# Tuning a minibinder against UPF0102 protein FJW68_04660

The target is UPF0102 protein FJW68_04660 from an Actinomycetota bacterium, or possibly one domain of it.

Target sequence: MIPKKILGKYGEKHACKFLLGNGYKIIENNYRCRYGEIDIIAFKDNIFYFIEVKTRQSKEFGEPEESIDLPKLKKICLAAQHYISCKNLLECDYRFDAISVIVCNNKPAFKHINNIIQ

The starting design is a helical minibinder of 91 residues: MSKKEKKYKELKKALKELRKALKEVIKKEKNKSLKKFLKEAREGAKEPDEKLREKIKKLKKVVRKNKTISKESRQELFQRILNIVLAMVSN

Structure prediction before any mutation:
């Protein structure tokens, strides 16, 4: 059983590689402010993506993905608002996505979930 | 107050603030292109509907393309728009 902290770092690292391989630019990792945090901030096709990474270890692929609960989603949104204001990005387009990383036999599988704030 | 009414409380507040900002920008900048959004913001503040996301997306595009509005007024409108987008999540 991989420790939760190490598993999370593994998931974030591989989520970044996944995004890079899909044509995203990684702008910032682990953005934190007093309101919350954002795991990955990425950019593609003139859109900023605020991305939550969910990592879990599983013995079986294909298990149902976990949804992000409302309190966590609110914190992500508040951190994004802080980032947008601080970086003067109010005129830009932005999306909120998640990447589910499921580690089975030390191999990651990815599910990219678009528009988690609907 | 019902769960639906509580759900929309923050959104209605954000829409009211958007309407106030639109009125101030239209008056200050003498910009008529934004007037059509005053009605939509007022109606949304009374009763938000399912087409609100489309209306906000359209408003954002109009503000972005309108170069006659001062930088400060544009930033104020974009901030009000962002507040609505985020309020839709928390409800």
């Amino acid at each position: 059983m991989i420790p939760k902290k190490i598993l999370g770092k593994y998931g974030e690292k591989h989520a970044c590689k996944f995004l890079l391989g899909n044509g995203y630019k990684i702008i910032e990792n682990n953005y934190r402010c007093r309101y919350g945090e954002i795991d990955i901030i990425a950019f593609k096709d003139n859109i900023f993506y605020f991305i939550e990474v969910k990592t879990r270890q599983s013995k079986e692929f294909g298990e149902p993905e976990e949804s992000i609960d409302l309190p966590k989603l609110k914190k992500i949104c508040l951190a994004a608002q802080h980032y947008i204001s601080c970086k003067n990005l109010l005129e830009c387009d932005y999306r909120f996505d998640a990447i589910s990383v499921i580690v089975c036999n030390n191999k990651p599988a990815f599910k990219h979930i678009n528009n988690i704030i609907q | 107050m019902s769960k639906k009414e509580k759900k929309y409380k923050e959104l209605k507040k954000a829409l009211k603030e958007l309407r106030k900002a639109l009125k101030e920008v239209i008056k200050k900048e003498k910009n008529k292109s934004l007037k059509k959004f005053l009605k939509e913001a007022r109606e949304g503040a009374k009763e938000p509907d399912e087409k609100l996301r489309e209306k906000i997306k359209k408003l954002k595009k109009v503000v972005r393309k309108n170069k006659t509005i001062s930088k400060e007024s544009r930033q104020e409108l974009f901030q009000r728009i962002l507040n609505i987008v985020l309020a839709m999540v928390s409800n």

The site on the target combines a helical face running from L70 to S85, a loop bearing L90 and the acidic E91 and D93, a strand with Y94 and F96, and the terminal I117 and Q118. All structures and binding effects here are computed, and none was measured in an experiment. Each round starts from the working design, the best one so far.

## 1. What does R53L do?

It ranks about level with the starting design and is set aside. R53, in the binder's third helix, lies against target Q118 and hydrogen-bonds to its backbone. Leucine makes no lasting contact, which suggests that this link is dispensable.

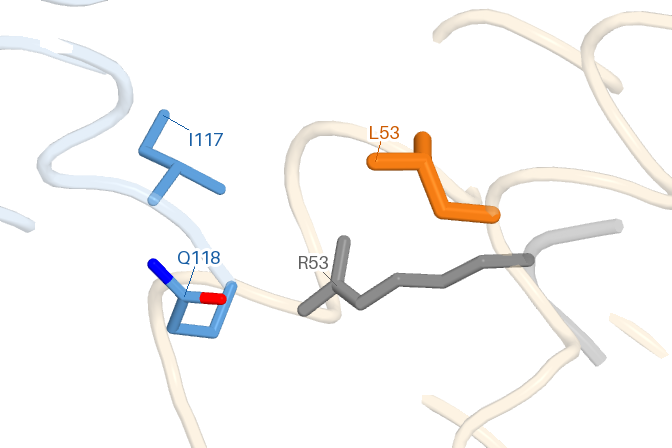
R53L beside target I117 and Q118, with the old side chain in gray, the new one in orange and target residues in blue. Only one of the repeated predictions is pictured each time, with dashes for its possible hydrogen bonds; the text counts only contacts that most of the models share.

## 2. Does R42Y make a difference?

Predicted binding is essentially unchanged, and the working design stays. Neither side chain at this second-helix position steadily touches the target. Binder R74 and Q75 lose their polar links to target E91, apparently at little cost.

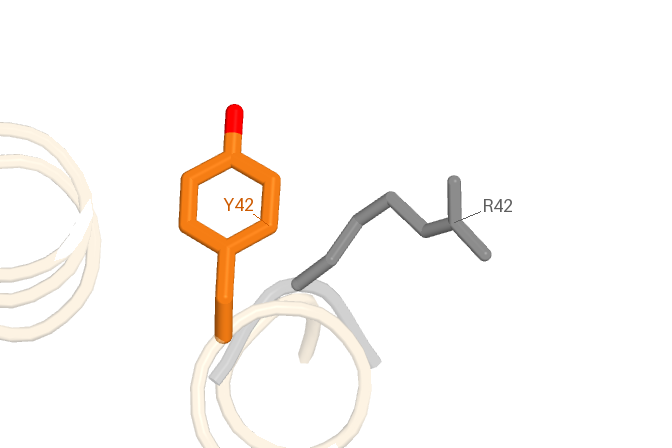
R42Y, with the old binder laid onto the new pose and no target residue near enough to draw.

## 3. How does K60M+R64K+L86A fare?

It ranks far worse and is dropped. In the third helix, binder K60 and R64 form salt bridges with target D93 and hydrogen bonds to the adjoining loop backbone, while fourth-helix L86 rests on target C77 and Q81. The variant cannot be placed reliably. Losing polar anchoring and nonpolar bulk together may explain this, but no single substitution can be blamed.

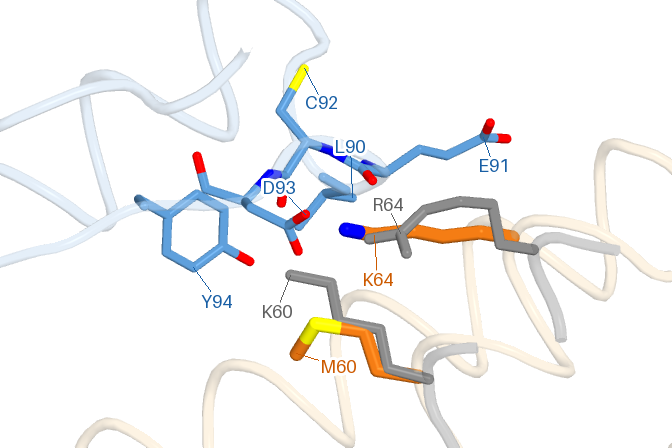
R64K and K60M, laid onto the earlier pose, with target L90, E91, C92, D93 and Y94.

## 4. What happens with L86P?

This variant is expected to be a far stronger binder and becomes the working design. Where leucine meets target C77 and Q81, proline nestles against K74, L78 and Q81. The neighboring binder V85 now reaches target C77, Y94 and F96. Proline often disrupts helices, but near the end of the fourth helix its compact ring may let the binder settle more closely onto this nonpolar patch.

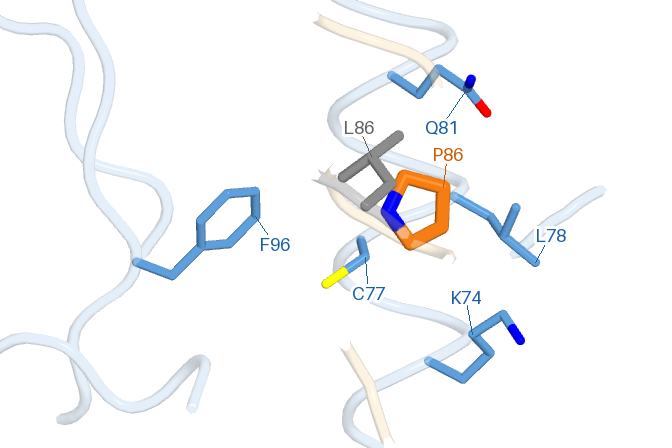
L86P with target K74, C77, L78, Q81 and F96.

## 5. What is the effect of F78Y?

The ranking hardly moves, so the substitution is not kept. Both rings at this fourth-helix position lie against target L90 and E91. Binder K60 gains hydrogen bonds to the loop backbone but loses its salt bridge with target D93, and binder R74 and Q75 let go of E91. These changes may roughly cancel.

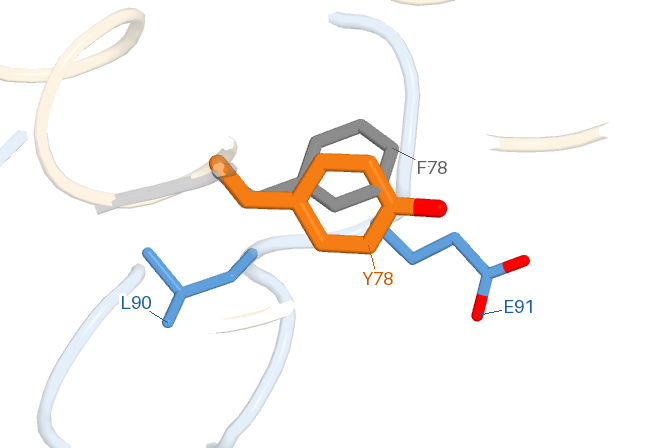
F78Y next to target L90 and E91.

## 6. How does V85Y compare?

It underperforms the working design in silico and is discarded. Valine, in the fourth helix, fits against target C77, Y94 and F96, whereas tyrosine only grazes C77, F96 and I117. The large ring is probably a poor match for a space that suits a short, branched side chain.

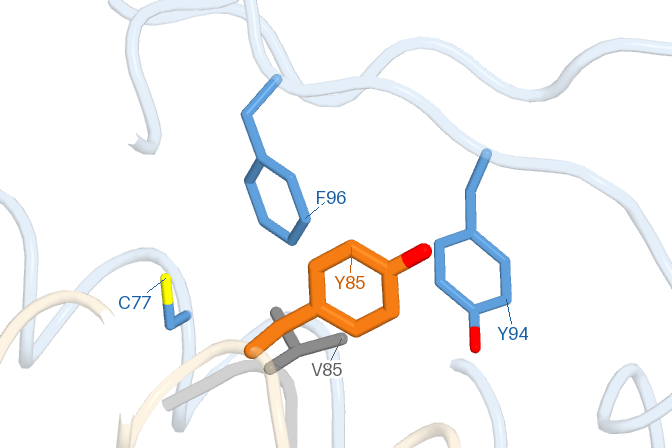
V85Y with target C77, Y94 and F96.

## 7. What comes of Q79N+V85A+P86I?

A far weaker binder is predicted, and the working design stands. The binder shifts on the target: position 79 moves from target L90 to Q81, and I86 lies against target L70, L73, K74, C77 and I117. A85 gives up valine's hold on target C77, Y94 and F96. That loss may matter, although these fourth-helix substitutions are not tested separately.

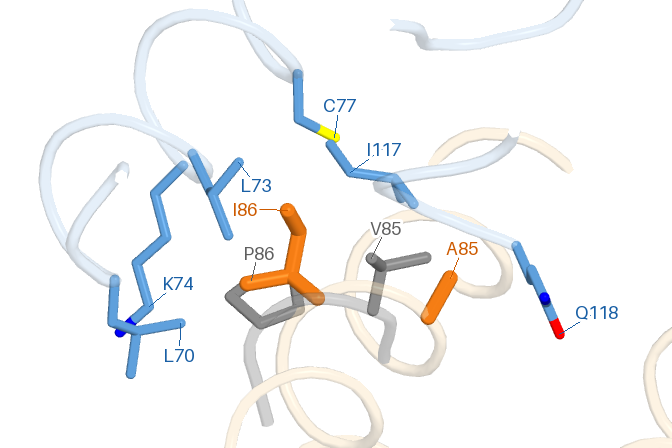
P86I and V85A with target L70, L73, K74, C77, I117 and Q118, the old binder laid onto the new pose.

## 8. Does Q75K change anything?

It performs much like the working design in silico and is not adopted. Lysine at this fourth-helix position preserves glutamine's contact with target L90 but not its hydrogen bond to E91. That bond seems to contribute little, and the new positive charge forms no salt bridge with the target.

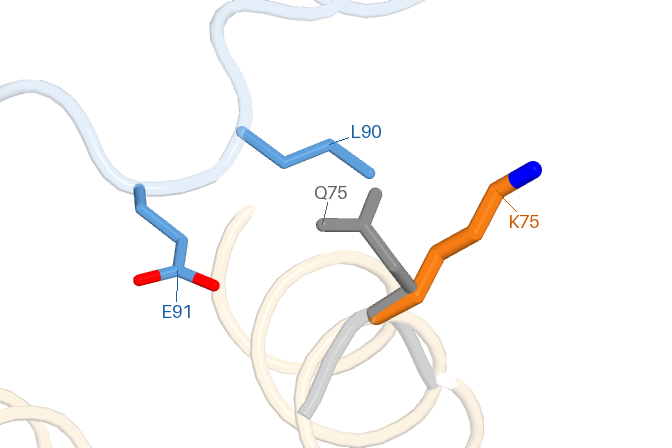
Q75K near target L90 and E91.

## 9. Where does Q75H+Q79N+L82F rank?

It ranks far worse and is rejected. Binder Q75 and Q79 both touch target L90, and L82, on the same helix, sits among target Q81, I84, L90 and Y94. No trustworthy arrangement emerges for the variant. A rigid phenyl ring might crowd leucine's space, but the other substitutions could also be responsible.

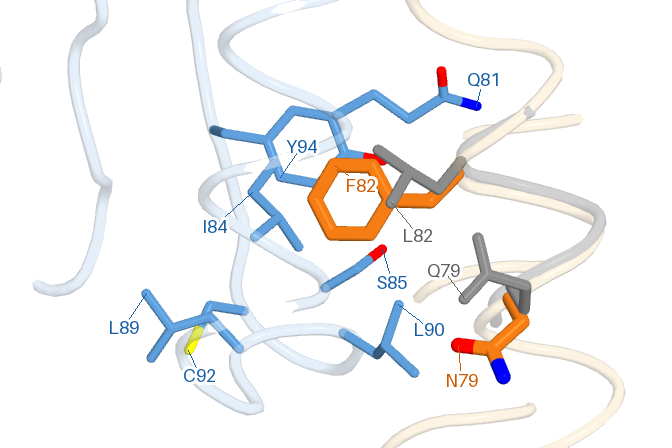
L82F and Q79N, laid onto the earlier pose, amid target residues including Q81, I84, L90 and Y94.

## 10. What about Q79H+S90Y+N91Y?

The combination underperforms by a wide margin in silico and is left behind. Beforehand, binder Q79 leans on target L90, while S90 and N91 in the binder's tail just brush target L70 and K74, respectively. The variant's placement is too uncertain for contacts to show whether the histidine or the bulkier tail is at fault.

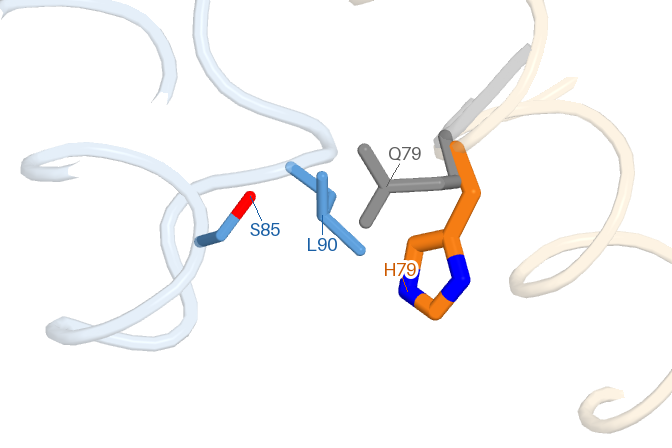
Q79H, laid onto the earlier pose, with target S85 and L90.

## 11. How does the design respond to N83Y?

It is expected to be a weaker binder, so asparagine stays. N83, in the fourth helix, hydrogen-bonds to target Q81, whereas tyrosine merely lies against it. Binder K60 also loses its salt bridge with target D93. A small amide appears to be the better partner for this glutamine.

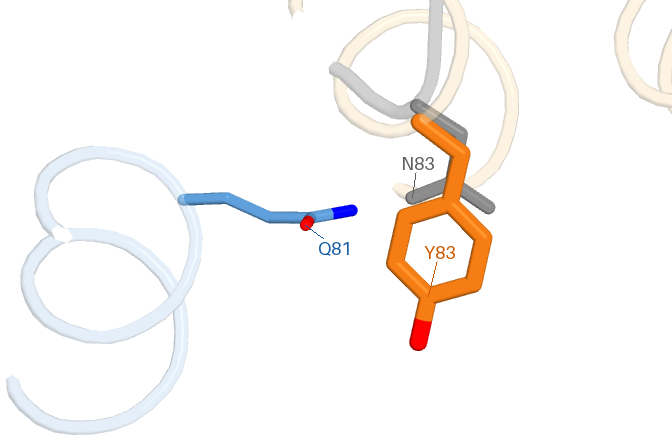
N83Y beside target Q81.

## 12. What follows from F78T?

The variant ranks far worse and is not retained. Phenylalanine covers target L90 and E91, and with threonine no dependable binding position is found. Since tyrosine is tolerated here, the likely need is a broad ring surface, which short, polar threonine cannot supply.

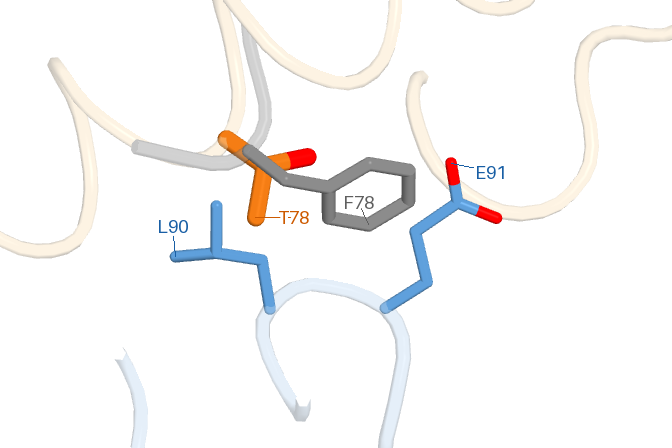
F78T with target L90 and E91.

## 13. How does R53K+R74H+N91G perform?

Much weaker binding is expected, and the working design is unchanged. Binder R53 hydrogen-bonds to the backbone of target I117 and Q118, and fourth-helix R74 pairs with target E91. In the repositioned variant, K53 only skims Q118, H74 skims target Q81 and S85, and the faint contact of residue 91 passes from target K74 to I68. Similar links are lost harmlessly in other rounds, so their loss alone does not explain the drop.

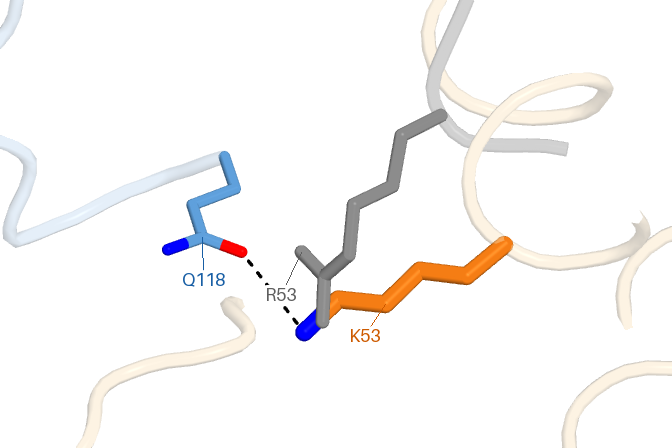
R53K near target Q118, with the old binder laid onto the new pose.

## 14. What does R53L+F78Y+Q79K do?

It outperforms the working design in silico, and all three substitutions are carried forward. L53 gives up arginine's backbone hydrogen bonds and only brushes target I117, Y78 stays against target L90 and E91, and K79 scarcely reaches L90. Binder K60 trades its salt bridge with target D93 for hydrogen bonds to the backbone of L90 and C92.

The same trade occurs with F78Y alone, without benefit. R53L is neutral in the starting design and Q79K is never tried alone, so the source of the gain is unresolved.

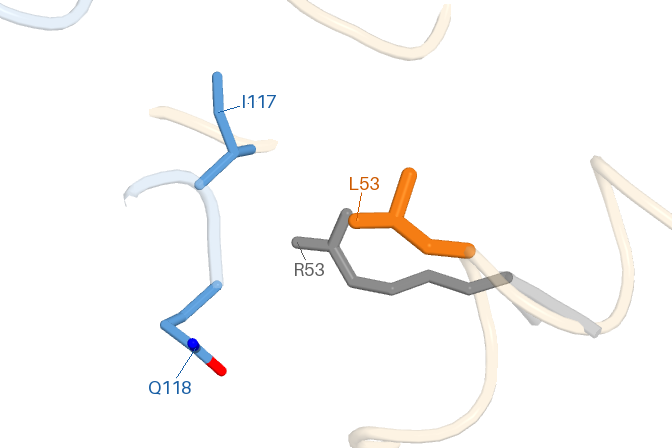
R53L with target I117 and Q118.

## 15. What happens with R64V+K79M+M88R?

This set ranks far worse than the new working design and is dropped. Binder R64 grips the backbone of target E91 and pairs with D93, while K79 and M88 in the fourth helix only graze target L90 and Q118, respectively. The variant has no reliable modelled position. Valine cannot reproduce arginine's polar bonds, a plausible cause that this round does not isolate.

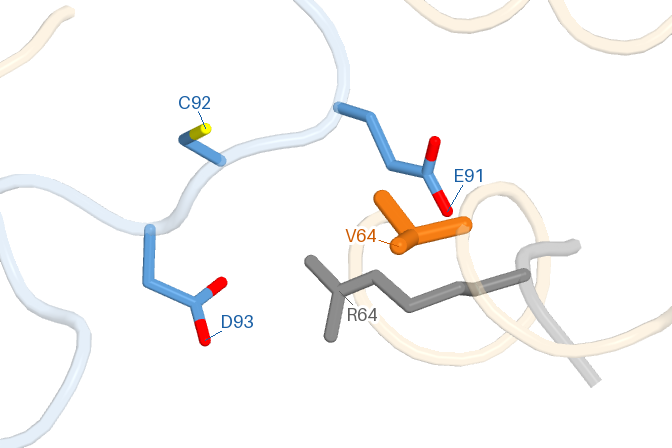
R64V, laid onto the earlier pose, with target E91, C92 and D93.

## 16. Does E76K matter?

It ranks about the same and is not taken up. Neither glutamate nor lysine at this fourth-helix position stays in contact with the target, which probably explains why reversing the charge has so little effect.

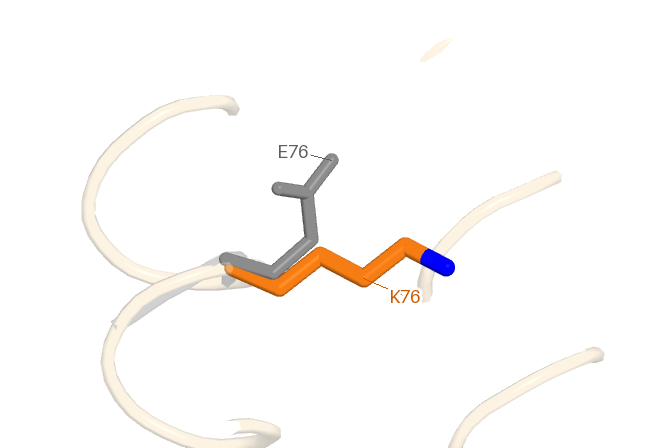
E76K, with no target residue close enough to draw.

## Which design comes out ahead?

The best design comes from round 14 and carries R53L+F78Y+Q79K+L86P. It ranks far better than the start, and its interface is predicted with confidence.

Final sequence: MSKKEKKYKELKKALKELRKALKEVIKKEKNKSLKKFLKEAREGAKEPDEKLLEKIKKLKKVVRKNKTISKESRQELYKRILNIVPAMVSN

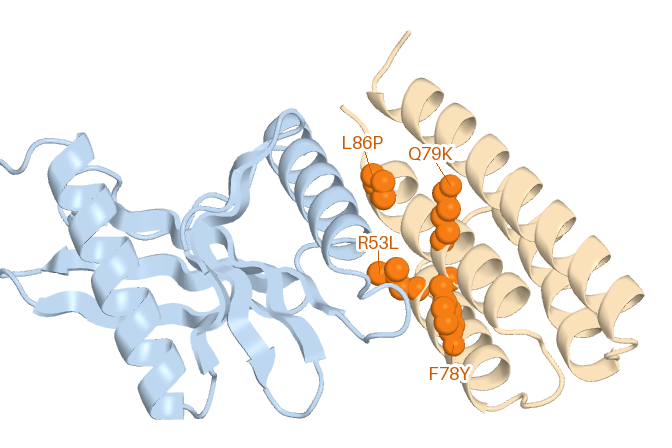
The whole final complex, with the target in pale blue, the binder in pale orange and side chains that differ from the start as orange spheres.

## What does this target want from a binder?

The predictions favor a closely fitting fourth helix. They prefer an aromatic ring at binder position 78 against target L90 and E91, a hydrogen-bonding asparagine at 83 for target Q81, and a compact valine at 85 over target C77 and F96. Proline at 86, against target K74 and L78, gives the clearest single gain. Leucine at 82 lies among target Q81, I84, L90 and Y94 and seems worth preserving, though it is never varied alone.

Polar contacts flank this core. The long, basic K60 and R64 of the binder engage the target's acidic loop, with their importance inferred only from combined substitutions. In the final model, binder E10 and N91 also bond to target K74, while binder V89 covers the nonpolar surface nearby.

The predictions argue against threonine at binder position 78 and tyrosine at 83 or 85, and they suggest caution in replacing several interface residues at once. Positions 42, 53, 75 and 76 tolerate the single substitutions tried.